# Reading a Nanobody Interface, Variant by Variant

A tyrosine, with an aromatic ring to pack against and a hydroxyl for hydrogen bonding, stands out among the loop residues at this site. It belongs to our target, an enediyne antibiotic chromoprotein from Pseudonocardiaceae. The binder is a nanobody (VHH).

Target sequence: MTAVFAVAAGITVLSGTSPAVAAVTPSITVDPTTGLAGGDRVAVYGKNFPAGQVIAVIQCNDPGHSPEKLACNLAGYVSEAADATGGFTQKLTVRSSFDGVNLVTGEPLGKIDCTVAPGCTVLAANVEGAPVFAEPVPISFGS

Starting nanobody: DVQLVESGGGLVQPGGSLRLSCAASESIASIRRLAWYRQGPGEQRELVAVIWKKGNTYYADSVKGRFTISRDNAKNMVYLLMSNLRPEDTAVYYCNRFPKRPWGQGTQVTVSS

Predicted complex (target, then binder):
């Protein structure tokens, strides 16, 4: 109903049919994302985060559609306040394997091997206030 | 924002034990994750241990088996029991929510013979 109404009104269609242009979504870019070795440092660029808020960046597995399986490398996280434009630049040391821990429950999920499918991701989120997080960025190890 | 104040640091010989305390200004019962961090001379800040609301714990490899984090929600306290201390454990220790950056003065632990 709502989507049909917006199209029928013609305004949304004339404005370019772009969903979500009304909201600025925080995001990260990771460089490089492929060909990694354990111990490599990757650049992480953030944008559209709430200015001045501390943003934590951490390596995790890829839990697919099962957030209870999200396992993160707590030893390796970094953090930085987003600047006045909502941006940051950080370096993250990535590991080809790590002891995974669920961030919500603290459940140990065992050794995560980022060299096998489904691989691993880089996650970024604020540490205080209303939850704000970027879409996780996949990373892959090996040649 | 909950204020967390560290205490209990001091000078201890290698192999010794020390218990650090972290007093909260408000109830910690609803706080999902509480942590100890440390920063040694000329070193970057390191995560030492984390304790979740439900009692699960995480320890850095460098302290696993020697340190124990605990929380007492009734007293609004977080503790770090350190045993078999080594010179490399010398650092300022900080308590805060995880993954929040520690801001307080911390408490100095010095392990020296």
């Amino acid at each position: 109903m709502t989507a049909v109404f917006a199209v029928a009104a013609g305004i949304t269609v004339l404005s370019g049919t772009s969903p979500a242009v009304a909201a600025v979504t925080p995001s990260i870019t990771v460089d490089p994302t492929t060909g990694l070795a354990g111990g490599d440092r990757v650049a992480v660029y953030g944008k559209n985060f709430p200015a001045g808020q501390v943003i934590a960046v951490i390596q995790c597995n890829d839990p697919g559609h099962s957030p209870e399986k999200l396992a993160c490398n707590l030893a390796g996280y970094v953090s930085e306040a987003a600047d006045a434009t909502g941006g940051f630049t950080q370096k993250l040391t990535v590991r080809s394997s790590f002891d995974g821990v669920n961030l919500v429950t603290g459940e140990p999920l065992g050794k995560i091997d980022c060299t096998v499918a489904p691989g691993c991701t880089v996650l970024a989120a604020n540490v205080e206030g209303a939850p704000v997080f970027a879409e996780p960025v996949p990373i892959s190890f090996g040649s | 924002d909950v204020q967390l104040v560290e205490s209990g640091g001091g000078l201890v010989q290698p192999g010794g034990s020390l218990r650090l305390s972290c007093a909260a200004s408000e109830s910690i019962a609803s706080i999902r994750r509480l942590a100890w961090y440390r920063q040694g001379p000329g070193e970057q800040r390191e995560l030492v241990a984390v304790i979740w609301k439900k009692g699960n714990t995480y320890y850095a490899d460098s302290v696993k088996g020697r340190f124990t984090i605990s929380r007492d929600n009734a007293k609004n306290m977080v503790y770090l029991l350190m045993s078999n201390l080594r010179p490399e454990d010398t650092a300022v220790y900080y308590c805060n929510r995880f993954p929040k950056r520690p801001w307080g003065q911390g408490t100095q632990v010095t392990v020296s013979s």

All structures and binding changes here are computer predictions, not measurements. Numbering runs sequentially along each chain, without an antibody scheme. Each variant is built on and compared with the working design, the best so far. Substituted residues are always the nanobody's, and the residues they contact are the target's.

## 1. W52Y+Y58K

Q: In CDR2, Trp52 packs against target Leu74, Val101, Leu103, Thr105 and Gly106 and hydrogen-bonds to the Leu103 backbone. Tyr58 also rests on Leu74. Is W52Y+Y58K predicted to bind worse than the starting design?

A: Yes, far worse. No reliable complex emerges. A smaller ring and a charged lysine may both cover this greasy patch poorly.

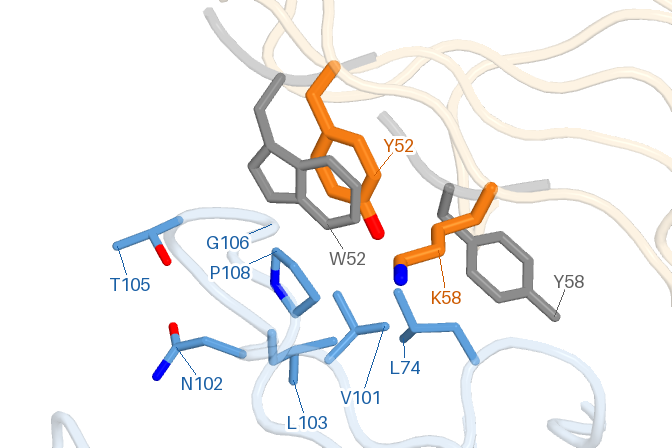
W52Y+Y58K near target Leu74, Val101 and Leu103, with old side chains gray, new ones orange and target residues blue. These views use one predicted model apiece and draw its polar contacts as dashes; the description keeps to bonds found in a majority of the models.

## 2. R32I+W52I

Q: Arg32 in CDR1 only grazes target Val104, while Trp52 spans Leu74 and the Val101–Gly106 loop. Is predicted binding enhanced by R32I+W52I?

A: No, greatly diminished, with no dependable placement. Isoleucine is hydrophobic but lacks tryptophan's breadth and ring NH, which may explain the loss.

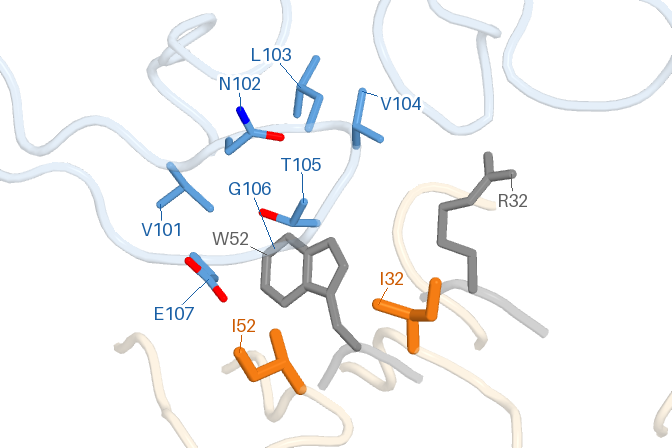
R32I+W52I beside target Val101, Leu103 and Val104.

## 3. R32N+K100H

Q: Arg32 brushes target Val104, and Lys100 in CDR3 forms a salt bridge with Glu128. Does R32N+K100H improve predicted binding, or is it a liability?

A: It improves binding and becomes the working design. Asn32 hydrogen-bonds to the Val104 backbone. His100 hydrogen-bonds to Glu128 and, through its own backbone, to Tyr77. Shorter polar side chains seem to fit here, though neither can claim the gain alone.

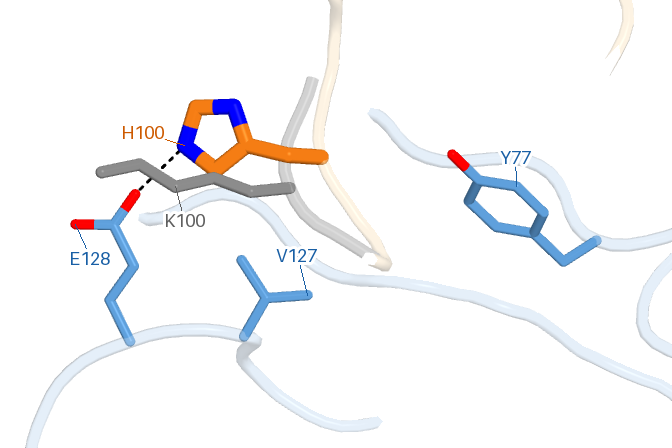
K100H with target Tyr77, Val127 and Glu128.

## 4. K54N+R101Q

Q: Lys54 in CDR2 has no lasting contact, and Arg101 in CDR3 now only skims target Ser79, Glu80 and Ala81. Would you expect K54N+R101Q to make a better or a worse binder?

A: A better one, by prediction, and both substitutions are kept. Asn54 hydrogen-bonds to the Thr105 backbone, Gln101 packs against Val54, and the nanobody's Tyr58 gains Val101. Neutral amides plausibly settle where long, flexible cations find little to hold.

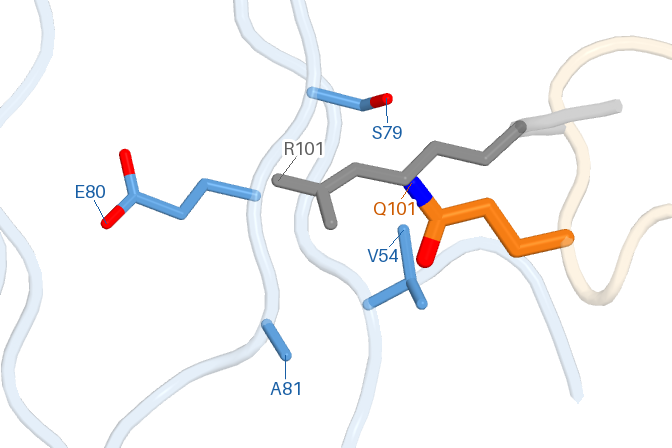
R101Q near target Val54, Ser79 and Glu80.

## 5. Y58E+P99E

Q: Tyr58 lies against target Leu74 and Val101, and Pro99 in CDR3 against Ala56, Tyr77 and Val127. Is predicted binding diminished in Y58E+P99E?

A: Yes, sharply. Glu58 keeps both contacts, while Glu99 hydrogen-bonds to Tyr77 but loses Ala56. Stripping water from two carboxylates on a largely nonpolar surface probably costs more than that bond repays.

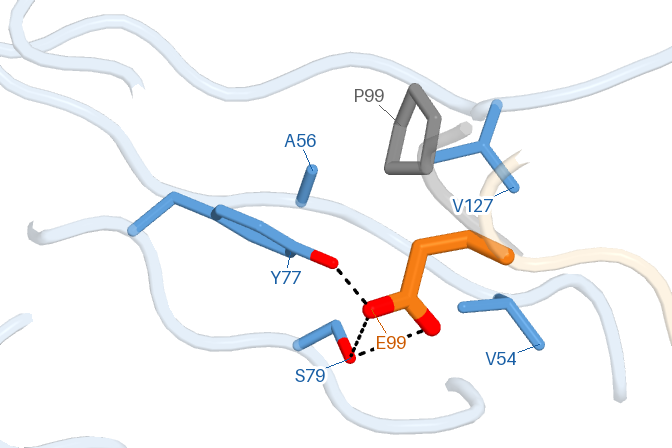
P99E among target Ala56, Tyr77 and Val127.

## 6. N32F+H100R

Q: Asn32 bonds to the target's Val104 backbone, and His100 now sits lightly against Val127 and Glu128. Is N32F+H100R predicted to bind worse than the working design?

A: Yes, far worse. Phe32 packs on Val104 without the hydrogen bond, and Arg100 forms a salt bridge with Glu128. The charge pair may be too exposed to offset the lost bond.

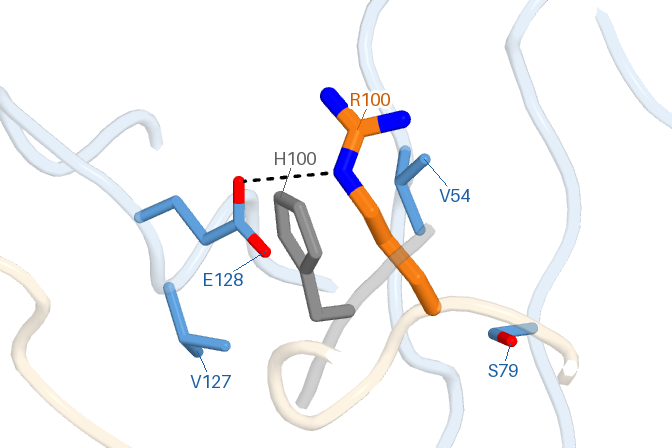
H100R near target Val127 and Glu128.

## 7. N32Y+Y58F

Q: Asn32 holds the target's Val104 backbone, and Tyr58 covers Leu74 and Val101. Is predicted binding enhanced by N32Y+Y58F?

A: No, diminished. Phe58 preserves the packing, but Tyr32 finds no stable partner. The missing backbone bond is the likelier cause, though the hydroxyl removed at 58 could matter too.

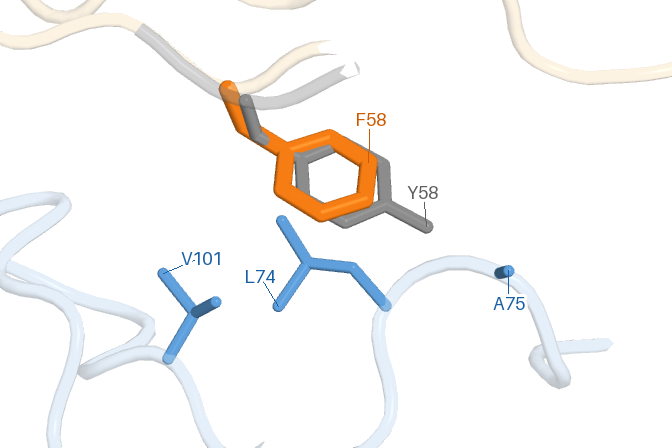
Y58F beside target Leu74, Ala75 and Val101.

## 8. W52P+H100L

Q: Trp52 packs broadly and now bonds to the backbones of target Leu103 and Val104. His100 grazes Val127 and Glu128. Does W52P+H100L improve predicted binding, or is it a liability?

A: It is a severe liability, leaving no trustworthy complex. Proline removes the large ring and may distort CDR2, which obscures any effect of Leu100.

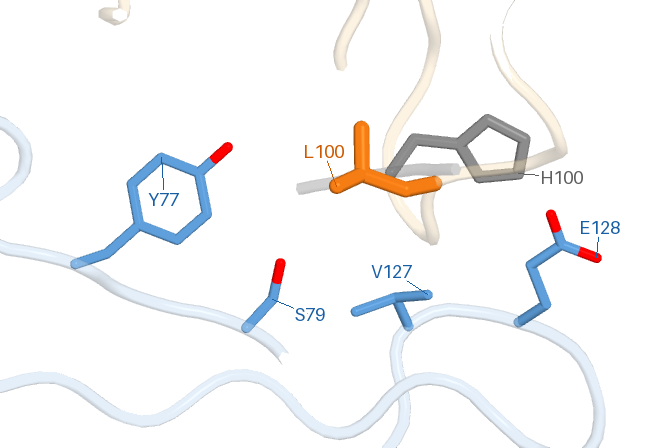
H100L near target Tyr77, Val127 and Glu128, with the variant laid onto the earlier design's pose.

## 9. F98L+P99F

Q: In CDR3, Phe98 contacts target Leu74 and Tyr77, and Pro99 contacts Ala56, Tyr77 and Val127. Does F98L+P99F make a better or a worse predicted binder?

A: A better one, and it becomes the working design. Leu98 retains only Leu74. Phe99 keeps proline's partners, adds Leu74 and Leu103, and bonds through its backbone to Ser79, while the nanobody's His100 settles against Val127. Shifting the ring one position appears to fill a hydrophobic hollow more completely.

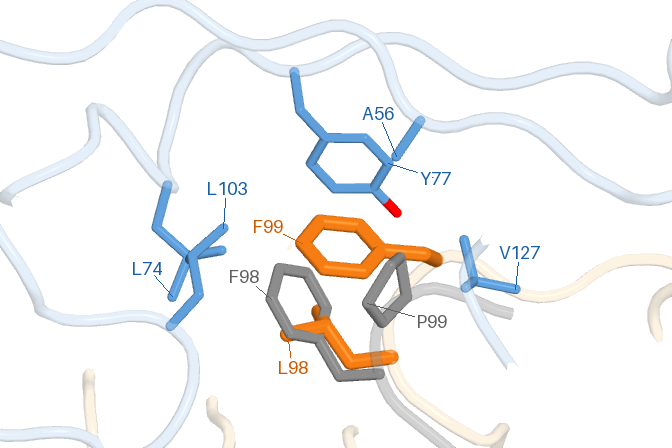
F98L+P99F among target Ala56, Leu74, Tyr77, Leu103 and Val127.

## 10. N32L+R33F

Q: In CDR1, Asn32 and Arg33 hydrogen-bond to the backbones of target Val104 and Leu103, respectively. Is predicted binding diminished in N32L+R33F?

A: Yes, diminished. Leu32 packs on Val104, Phe33 hardly reaches Leu103, and both bonds vanish. The nanobody's Trp52 loses its Val104 bond, and framework Tyr37 and Leu47 lose packing on Tyr77 and Leu74. Despite its greasy side chains, this target loop apparently needs polar partners for its backbone.

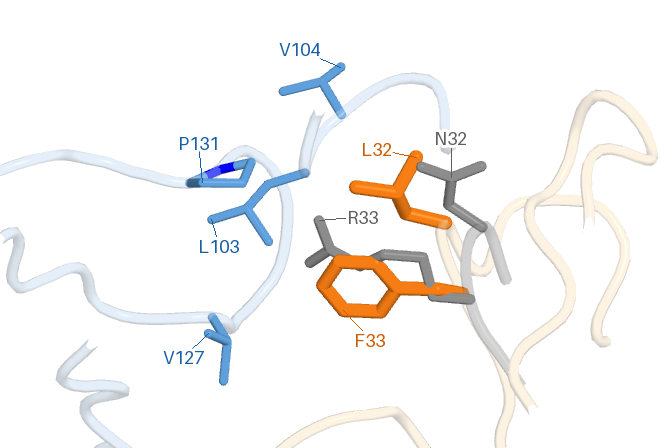
N32L+R33F near target Leu103 and Val104.

## 11. N56T+F99Y

Q: Asn56 in CDR2 bonds to the target's Thr105 backbone and touches Gly106. Phe99 nestles among Ala56, Leu74, Tyr77, Leu103 and Val127. Is N56T+F99Y predicted to bind worse than the working design?

A: Yes, far worse. Thr56 keeps only Gly106, and Tyr99 only Tyr77 and Val127. The nanobody's Trp52 also loses packing on Leu103, and Leu98 on Leu74. The added hydroxyl may not fit the hollow, though the lost Thr105 bond could share the blame.

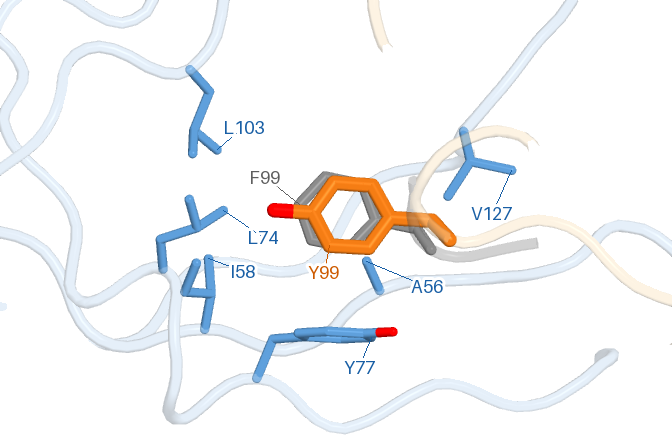
F99Y among target Ala56, Leu74, Tyr77, Leu103 and Val127.

## 12. N54K+H100R

Q: Asn54 bonds to the target's Thr105 backbone, and His100 packs against Val127 and Glu128. Is predicted binding enhanced by N54K+H100R?

A: No, diminished. Lys54 merely brushes Thr105, as Arg100 does Glu128, and the nanobody's Tyr37, Trp52 and Tyr58 each shed a contact. Long cations seem to seat less well here than compact polar residues.

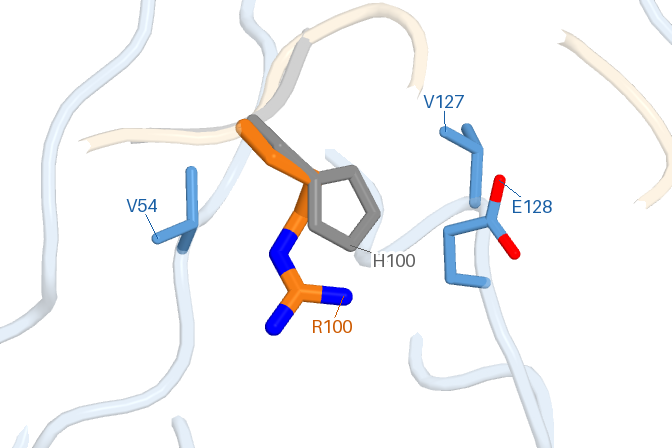
H100R near target Val54, Val127 and Glu128.

## 13. Y58F+L98K

Q: Tyr58 and Leu98 both press on target Leu74, and Tyr58 also on Val101. Does Y58F+L98K improve predicted binding, or is it a liability?

A: It is a major liability. Both new residues keep those contacts, but the nanobody's Phe99 loses Leu74 and Leu103, and Trp52 loses packing on Leu103. A charge beside the hydrophobic cluster probably unsettles it, although Y58F is never tested alone.

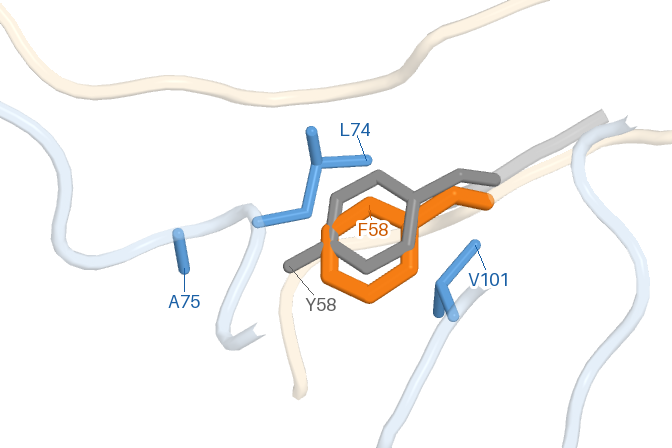
Y58F with target Leu74, Ala75 and Val101.

## 14. W52I+R97H

Q: Trp52 grips target Leu74 and the Val101–Gly106 loop, and Arg97 in CDR3 forms a salt bridge with Glu128. Would you expect W52I+R97H to make a better or a worse binder?

A: A much worse one, by prediction, with no reliable placement. Every variant replacing Trp52 ends this way, suggesting it is an anchor, though each carries a second substitution.

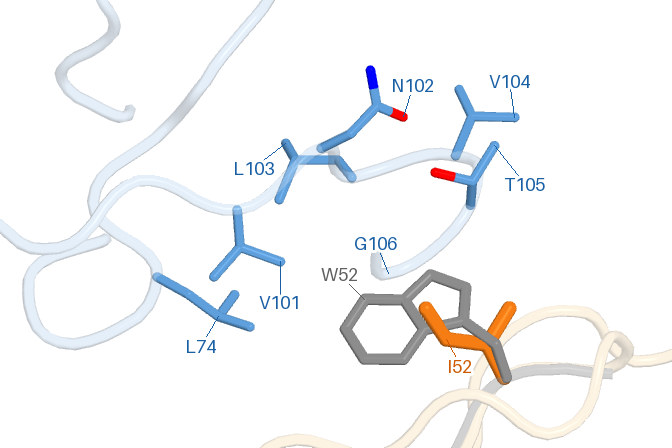
W52I near target Leu74, Val101 and Leu103, with the variant laid onto the earlier design's pose.

## 15. N54G+F99P

Q: Asn54 bonds to the target's Thr105 backbone, and Phe99 reaches five side chains, including Leu74 and Leu103. Is predicted binding diminished in N54G+F99P?

A: Yes, diminished. Gly54 makes no lasting contact, and Pro99 gives up Leu74, Leu103 and the Ser79 bond. The nanobody's Leu98 gains Tyr77, and His100 trades its packing for a bond to Ser79, but this apparently cannot compensate.

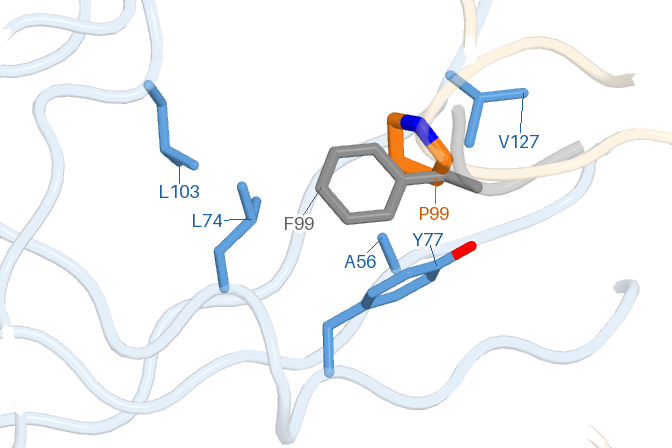
F99P among target Ala56, Leu74, Tyr77, Leu103 and Val127.

## 16. N56W+R97Y

Q: Asn56 bonds to the target's Thr105 backbone and touches Gly106, while Arg97 pairs with Glu128. Is N56W+R97Y predicted to bind worse than the working design?

A: Yes, worse. Trp56 spreads across Thr105 through Pro108 without the hydrogen bond, and Tyr97 packs on Glu128. The nanobody's Arg33 takes over the salt bridge, but Tyr37 loses Tyr77 entirely. Broader surface contact seems a poor exchange for well-placed polar bonds.

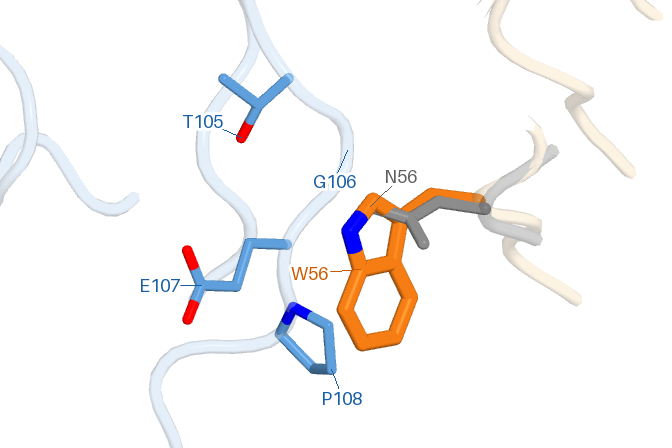
N56W along target Thr105, Gly106, Glu107 and Pro108.

## What this target wants

The best design is variant 9, carrying R32N+K54N+F98L+P99F+K100H+R101Q. Its interface is confidently modelled, and its predicted binding is far better than the start's.

Final nanobody: DVQLVESGGGLVQPGGSLRLSCAASESIASINRLAWYRQGPGEQRELVAVIWKNGNTYYADSVKGRFTISRDNAKNMVYLLMSNLRPEDTAVYYCNRLFHQPWGQGTQVTVSS

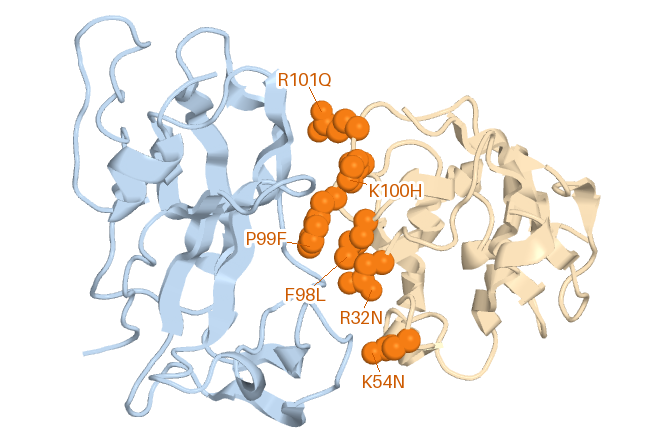
The final complex, with the target pale blue, the nanobody pale orange and side chains that differ from the start as orange spheres.

Because substitutions come in pairs, individual roles remain inferences. The predictions favor a hydrophobic center, with nanobody Trp52 spanning target Leu74 and the Val101–Gly106 loop, and Phe99 seated among target Ala56, Leu74, Tyr77, Leu103 and Val127. Nanobody Leu47, Tyr58 and Leu98 add cover on target Leu74, while Tyr37 engages target Tyr77.

Around that center, they favor hydrogen bonds to the target's backbone, from nanobody Asn32, Arg33, Asn54 and Asn56 to Leu103–Thr105, and from Gln101 to Ser79. Nanobody Arg97 supplies the charge partner for target Glu128, with the compact His100 alongside.

On the nanobody, they argue against replacing Trp52, placing charges at 58, 98 or 99, adding a hydroxyl to Phe99, putting long cations at 54 or 100, and trading backbone-binding asparagines for hydrophobic bulk.